# Swapping side chains on a minibinder for a plant DC-UbP/UBTD2 protein

The target is a DC-UbP/UBTD2 N-terminal domain-containing protein from Tracheophyta.

Target sequence: MGCVGSTPAKGDGNAKKIRKPKPWKHPQPITKSELEQMRDEFWDTAPHYGGQKEIWDALRAAAAEPDLSQAQVIVDCAGVIVQNTDLTICYDERGAKYELPKYVLSEPTNMIRDN

Starting binder: NKKLIKIIKRFAKFISARSMYKLLKRYVSEEIAEKFRSEVKGLNKSEEKKIIRKYLKILIKRLEAQN

Structure prediction before any mutation:
């Protein structure tokens, strides 16, 4: 019964394995240091706009996890419902929505050197 | 493996019956996951948490034995 509604396009739980976003380009070439700063700023501010701290903590851990099978365990343990398999849109069991920008999930193709 | 176990222990307090079913199905067996589901059916939240903790031990033992 439940919250699924009519057509679960996918992301009805654990049916699909999570993946990295498709290759993407940042509007400007960025350094690794700039990327890290953007990521820290996102994770520090996103919880102020809603959702549960525990879910945000789990998503941060999953996004930072290079092994996708381990990232999968993190989202499963936290009860995260994955709408997009690249983790860009997720929900918790209460129905709160979590949107993750691609830059916290992967590096753009146009990185430049820090040095 | 040890990293998976560490993750599971970190989030242990927040593992719901739905999450436990998924973990058991993925890392133990469908038979154990279905047994878990039947055991929690109709229980109140206090009793449900006891069953979740019981199966959490099974899950961790399985992961320790795997590697």
């Amino acid at each position: 019964m439940g919250c699924v509604g009519s057509t679960p396009a996918k992301g009805d739980g654990n049916a699909k394995k999570i993946r990295k976003p498709k290759p993407w380009k940042h509007p400007q070439p960025i350094t690794k240091s700039e990327l890290e700063q953007m990521r820290d700023e996102f994770w520090d501010t996103a919880p102020h706009y809603g959702g549960q701290k525990e879910i945000w903590d789990a998503l941060r851990a999953a996004a930072a996890e290079p092994d996708l099978s381990q990232a999968q365990v993190i989202v499963d343990c936290a009860g995260v419902i994955v709408q997009n398999t690249d983790l860009t849109i997720c929900y918790d069991e209460r129905g709160a929505k979590y949107e993750l920008p691609k830059y916290v999930l992967s590096e753009p193709t146009n990185m430049i050197r820090d040095n | 493996n040890k990293k998976l176990i560490k993750i599971i222990k970190r989030f242990a307090k927040f593992i719901s019956a739905r999450s436990m079913y998924k973990l058991l199905k993925r890392y133990v067996s469908e038979e154990i996951a279905e047994k878990f589901r039947s055991e929690v059916k109709g229980l109140n939240k206090s009793e449900e948490k006891k069953i979740i903790r019981k199966y959490l031990k099974i899950l961790i033992k399985r992961l320790e034995a795997q590697n």

Every structure and binding outcome here is a computational prediction, and none comes from an assay.

## The start of helix 2

Problem: Do A to P at position 17 and S to A at position 19 make this binder stickier to the target?

Solution: Yes, it is predicted to be stickier. The binder's S19 hydrogen-bonds to the backbone of target D76, whereas A19 rests against target C77, suggesting that a small nonpolar side chain suits this spot. Position 17 makes no lasting contact either way, but the neighboring R18 now leans on target E93. Neither swap can take sole credit, and both carry forward.

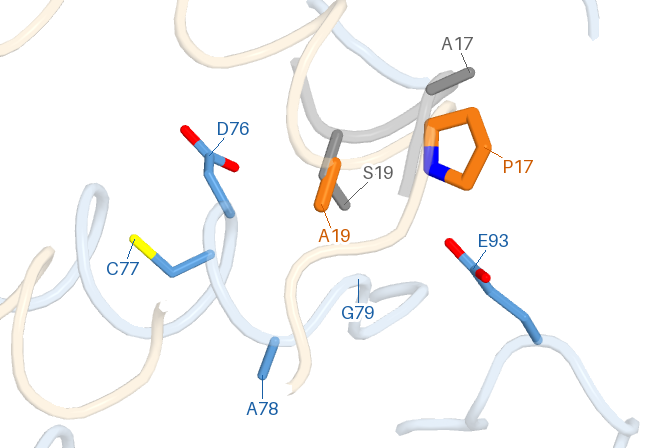
S to A at position 19 and A to P at position 17, with old side chains gray, new ones orange, and target D76, C77 and E93 blue. The close-ups each come from a single predicted structure, whose polar contacts are dashed; some don't hold up in repeat predictions, and the text doesn't count them.

## Along the two helices

Problem: Is binding lower or higher after Y to F at position 27?

Solution: Neither; predicted binding essentially matches the best design so far. Both rings sit against target V73, so the tyrosine hydroxyl seems dispensable. Elsewhere on helix 2, K22 trades target N14 for a salt bridge with target D76, and the binder's R26 leaves target Q72. Y27 stays.

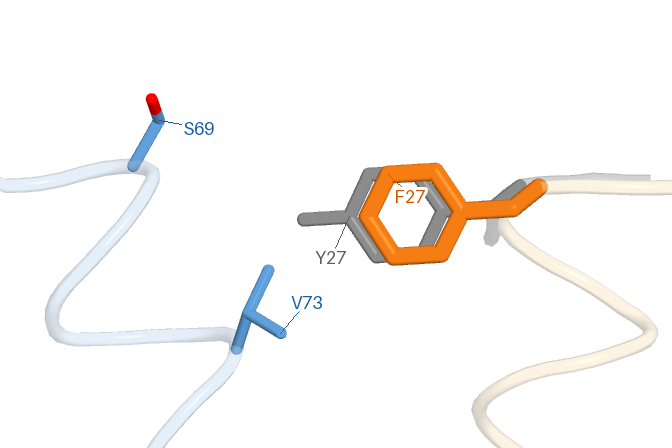
Y to F at position 27, beside target S69 and V73.

Problem: Is F to L at position 14 a gain, a loss, or neutral for binding?

Solution: A predicted gain. On helix 1, F14 lies against target E54. L14 keeps that contact and also reaches target A78, perhaps because a branched side chain fits here better than a flat ring. The binder's K22 loses touch with target N14. L14 carries forward.

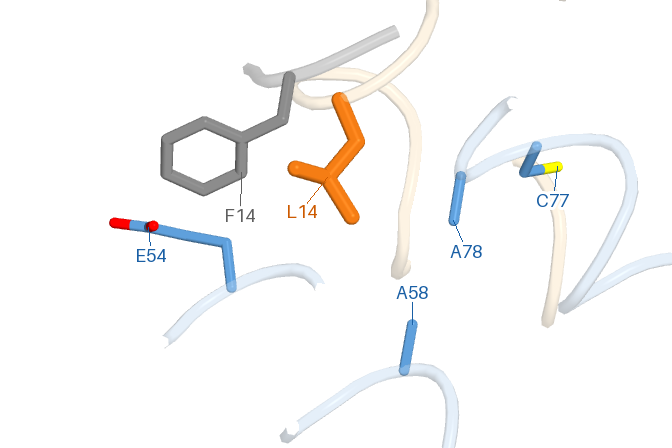
F to L at position 14, among target E54, A58, C77 and A78.

Problem: Consider R to H at position 26. Does it raise, lower, or preserve binding?

Solution: It preserves predicted binding. R26, on helix 2, forms a salt bridge with target D76, while the shorter, mostly uncharged histidine finds no stable partner. That bridge apparently adds little. The best design so far keeps R26.

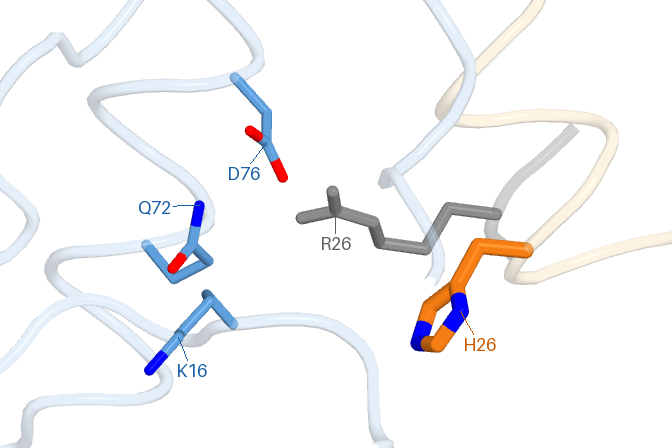
R to H at position 26, with target K16, Q72 and D76.

## Facing the target's V73 and C77

Problem: Do I to L at position 15 and L to K at position 23 make the binder stickier?

Solution: No, it is predicted to be far less sticky. The loop's I15 and helix 2's L23 both press on target C77, and L23 also meets target D76. The variant cannot be placed reliably on the target. Burying a charged lysine in a greasy patch is a plausible cause, though reshaping position 15 may also hurt. Both swaps are dropped.

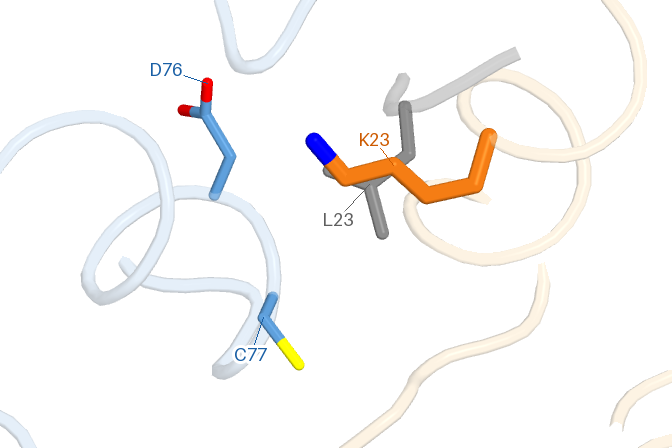
L to K at position 23, with target D76 and C77.

Problem: Is binding lower or higher after I to W at position 8?

Solution: Much lower, in the prediction. I8, on helix 1, nestles against target C77, but tryptophan only grazes target V73 and C77. Its double ring is probably too bulky to settle there. I8 stays.

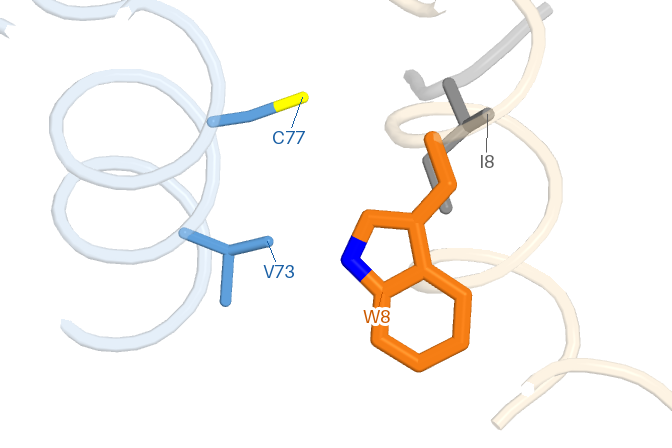
I to W at position 8, with target V73 and C77.

## The charged rim

Problem: Is R to L at position 26 a gain, a loss, or neutral?

Solution: Neutral for predicted binding. Leucine gives up the salt bridge and merely brushes target D76, while the binder's K22 settles against that aspartate. As with histidine, the charge at position 26 looks optional. The swap is set aside.

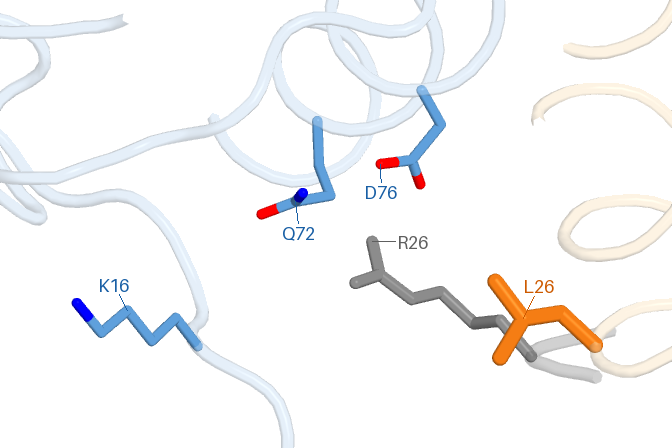
R to L at position 26, near target K16, Q72 and D76.

Problem: Consider K to R at position 3. Does it raise, lower, or preserve binding?

Solution: It preserves computed binding. Near the start of helix 1, either side chain pairs with target E65 and lies along target Q70. Arginine adds a hydrogen bond to Q70, which may be worth little where water competes for it. K3 stays.

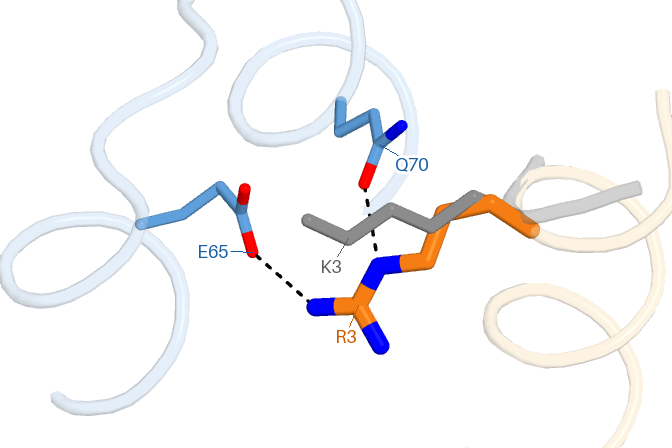
K to R at position 3, with target E65 and Q70.

Problem: Do K to I at position 22 and R to K at position 26 make the binder stickier?

Solution: Yes, stickier as modelled. K22 only skims target D76 and V80, whereas I22 sits against target G13 and D76. K26 keeps the salt bridge to D76, and the binder's R18 gains one with target E93. Firmer packing along helix 2 may explain the gain, although neither swap is tested alone. Both carry forward.

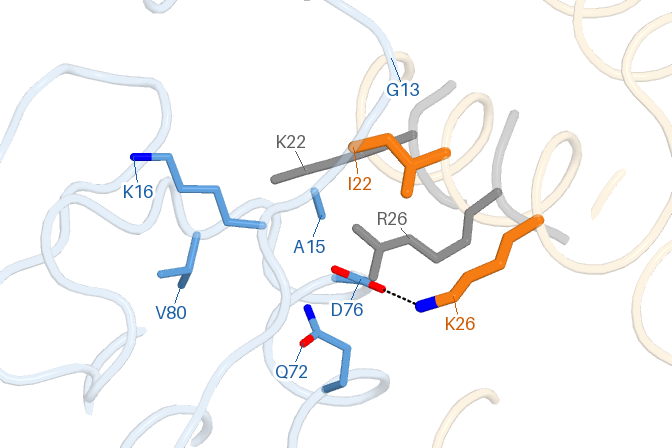
K to I at position 22 and R to K at position 26, with target G13, Q72, D76 and V80.

## The loop and its flanking helices

Problem: Is binding lower or higher after I to Q at position 15 and R to A at position 18?

Solution: Predicted binding is far lower. Beforehand, I15 covers target C77, and R18 lies against target I81 while forming a salt bridge with target E93. Afterward, no trustworthy bound arrangement emerges. Glutamine makes a nonpolar contact polar and alanine cannot pair with a charge, so either could be responsible. Neither is kept.

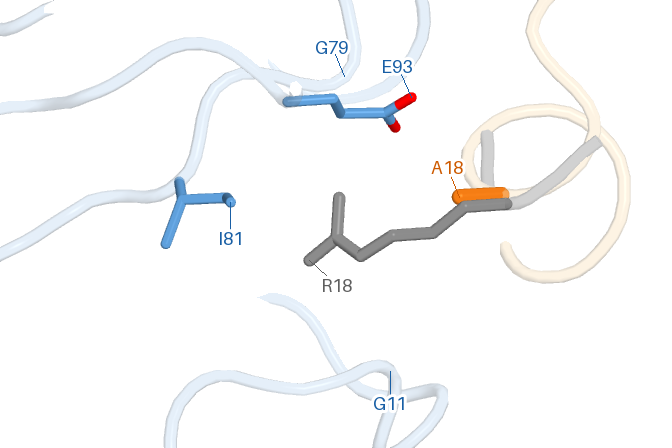
R to A at position 18, with the variant overlaid on the earlier design's pose near target G79, I81 and E93.

Problem: Is I to W at position 8, together with L to H at position 14, a gain, a loss, or neutral?

Solution: A large predicted loss. In the best design so far, I8 meets target V73 and C77, and L14 meets target E54 and A78. Where the variant sits is uncertain. W8 is already very damaging alone, so this says little about the more polar H14. Both swaps are discarded.

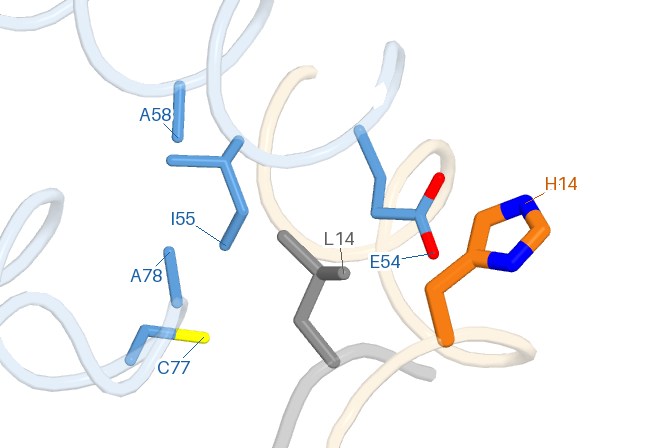
L to H at position 14, among target E54, I55, A58 and A78.

Problem: Consider I to F at position 15 with R to K at position 18. Do they raise, lower, or preserve binding?

Solution: They sharply lower predicted binding. F15 still touches target C77, but the binder's I8 loses that contact as its F11 gains it. K18 keeps the positive charge yet loses the salt bridge, only grazing target G79, I81 and E93. The ring may crowd the patch, or lysine may lack arginine's reach. I15 and R18 stay.

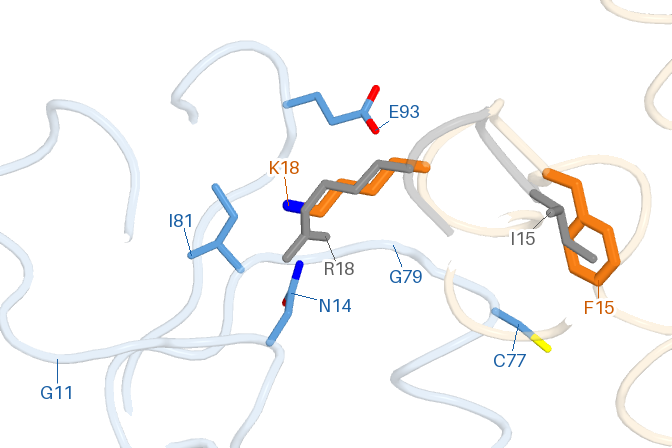
R to K at position 18 and I to F at position 15, with target C77, G79, I81 and E93.

Problem: Do I to F at position 8 and R to N at position 18 make the binder stickier?

Solution: No, it is expected to be less sticky. F8 retains isoleucine's contacts with target V73 and C77. N18 hydrogen-bonds to target E93 but gives up the salt bridge and the contact with target I81, and the binder's I22 leaves target D76. Lost charge pairing and added bulk are both possible causes. Neither swap is kept.

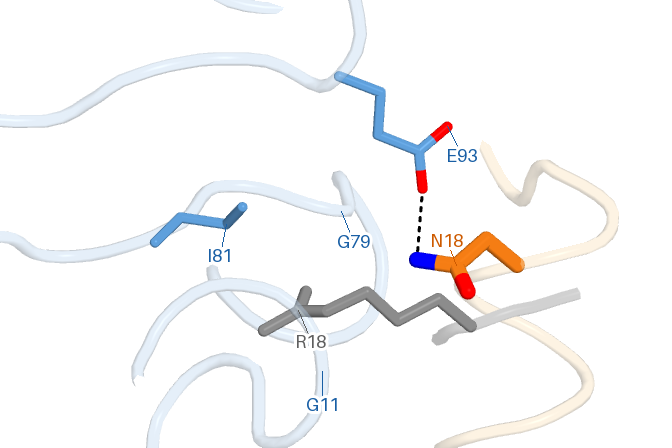
R to N at position 18, near target G79, I81 and E93.

Problem: Is binding lower or higher after Y to R at position 21 and I to M at position 22?

Solution: Lower, as computed. On helix 2, Y21 and I22 both lean on target G13. R21 has no lasting contact, and the flexible M22 holds only target D76. Losing G13 may matter, but the two swaps' effects cannot be separated here. Both are dropped.

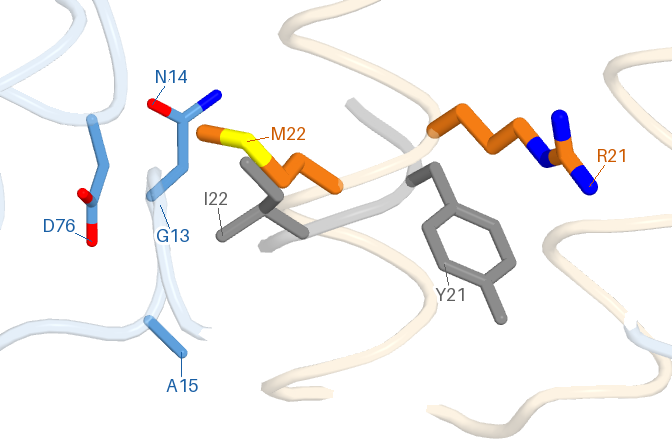
I to M at position 22 and Y to R at position 21, with target G13, N14, A15 and D76.

Problem: Is R to N at position 10, together with I to W at position 15, a gain, a loss, or neutral?

Solution: A large loss in predicted binding. R10 only brushes target A61 and I15 rests on target C77, while neither replacement holds a contact. The binder shifts: its I7 and F11 leave target Q70 and A61 for C77, its L14 meets target I55, and its R18 loses the bridge to target E93. Tryptophan's bulk is the likelier cause, though that is unproven. Neither swap is kept.

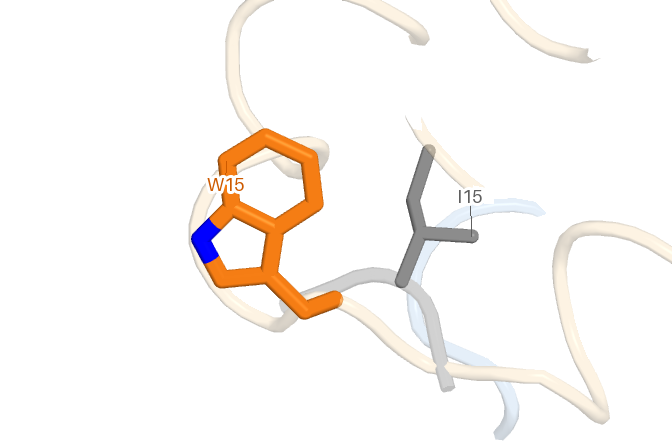
I to W at position 15, with the old binder overlaid on the new pose and no target residue close enough to draw.

## The edges of the interface

Problem: Consider K to R at position 3, now with I22 and K26 in the binder. Does it raise, lower, or preserve binding?

Solution: It again preserves predicted binding. Here K3 only rests on target Q70. Arginine adds a hydrogen bond to it and a salt bridge with target E65, yet these polar links bring no clear benefit. K3 stays.

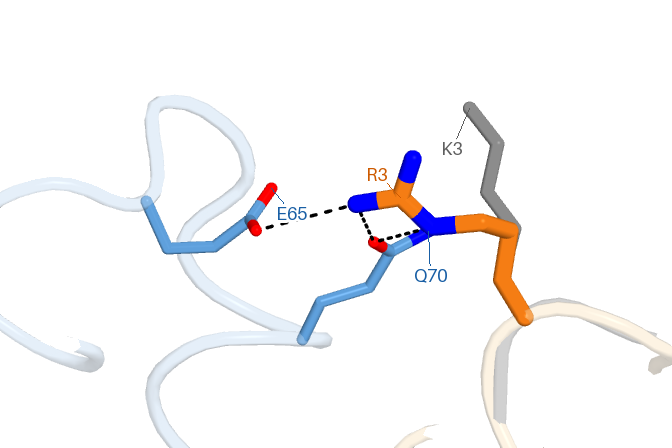
K to R at position 3, beside target E65 and Q70.

Problem: Does L to I at position 4 make the binder stickier?

Solution: Yes, it is predicted to be stickier. Both side chains reach from helix 1 to target V73, so the contacts do not explain the gain. Isoleucine branches closer to the backbone and may fit more snugly. I4 carries forward.

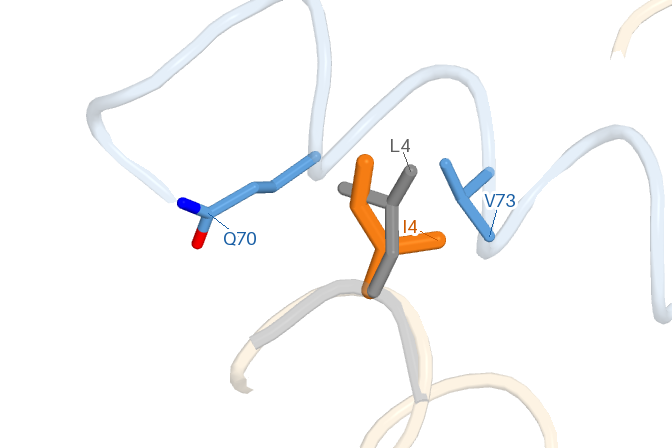
L to I at position 4, with target Q70 and V73.

Problem: Is binding lower or higher after Y to E at position 21?

Solution: Neither; modelled binding is essentially the same. In the best design so far, Y21 no longer holds a contact with the target, and glutamate makes none either. That probably explains why such different chemistry is tolerated. Y21 stays.

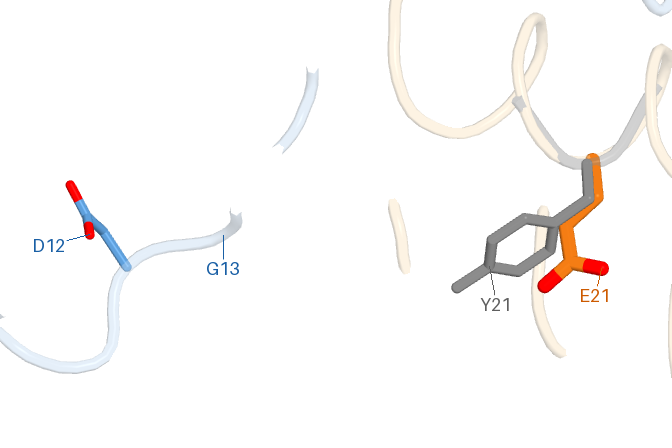
Y to E at position 21, near target D12 and G13.

Problem: Is V to I at position 28 a gain, a loss, or neutral?

Solution: Neutral, by prediction. This helix 2 position does not engage the target with either side chain. The binder's I22 regains target G13 and its K25 hydrogen-bonds to target N14, to no clear advantage. V28 stays.

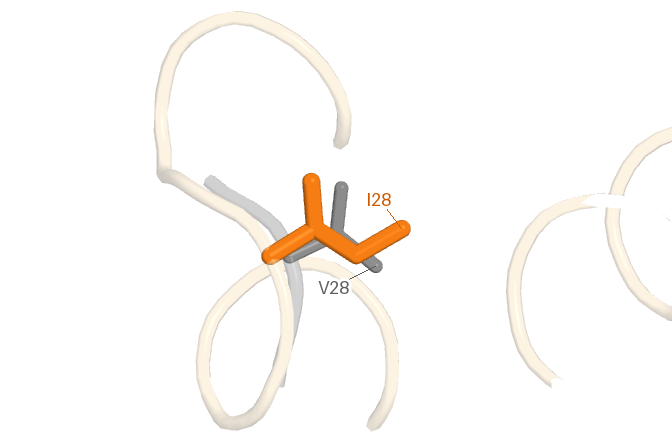
V to I at position 28, with no target residue near enough to show.

## The interface as a whole

The overall best design combines I4, L14, P17, A19, I22 and K26. It is predicted to bind far better than the starting binder, and its interface is modelled with confidence.

Final binder: NKKIIKIIKRFAKLISPRAMYILLKKYVSEEIAEKFRSEVKGLNKSEEKKIIRKYLKILIKRLEAQN

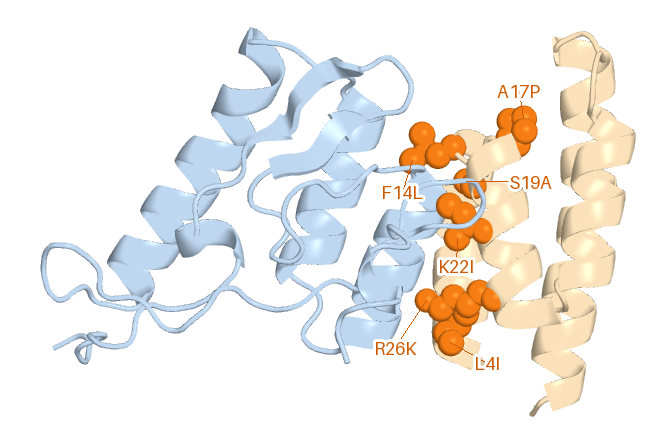
The whole final complex, with the target pale blue, the binder pale orange, and side chains that differ from the start as orange spheres.

The predictions favor a close-fitting nonpolar surface over the target helix that carries V73, I74 and C77. The binder's I8, I15, A19 and L23 surround C77, while its I4, I7 and F11 extend the cover across V73 and I74. Shape appears to matter more than size: single swaps favor isoleucine over leucine at position 4, leucine over phenylalanine at 14, and isoleucine over tryptophan at 8.

Beside this patch, the favored design meets target E93 with a hydrogen bond from S16 and a salt bridge from R18. Every variant that replaces the binder's I15 or R18 fares worse, though always alongside another swap, so keeping both is the safer choice. Near target D76, the predictions favor the pair I22 and K26, although the charge at 26 looks optional.

They disfavor tryptophan at position 8 and, on the weaker evidence of paired swaps, rings or polar side chains at 15 and lysine at 23. Extra polar contacts at position 3 and the single swaps tried at 21, 27 and 28 leave predicted binding about the same. Above all, the predictions favor small to medium nonpolar side chains around the target's C77, with an arginine reaching its E93.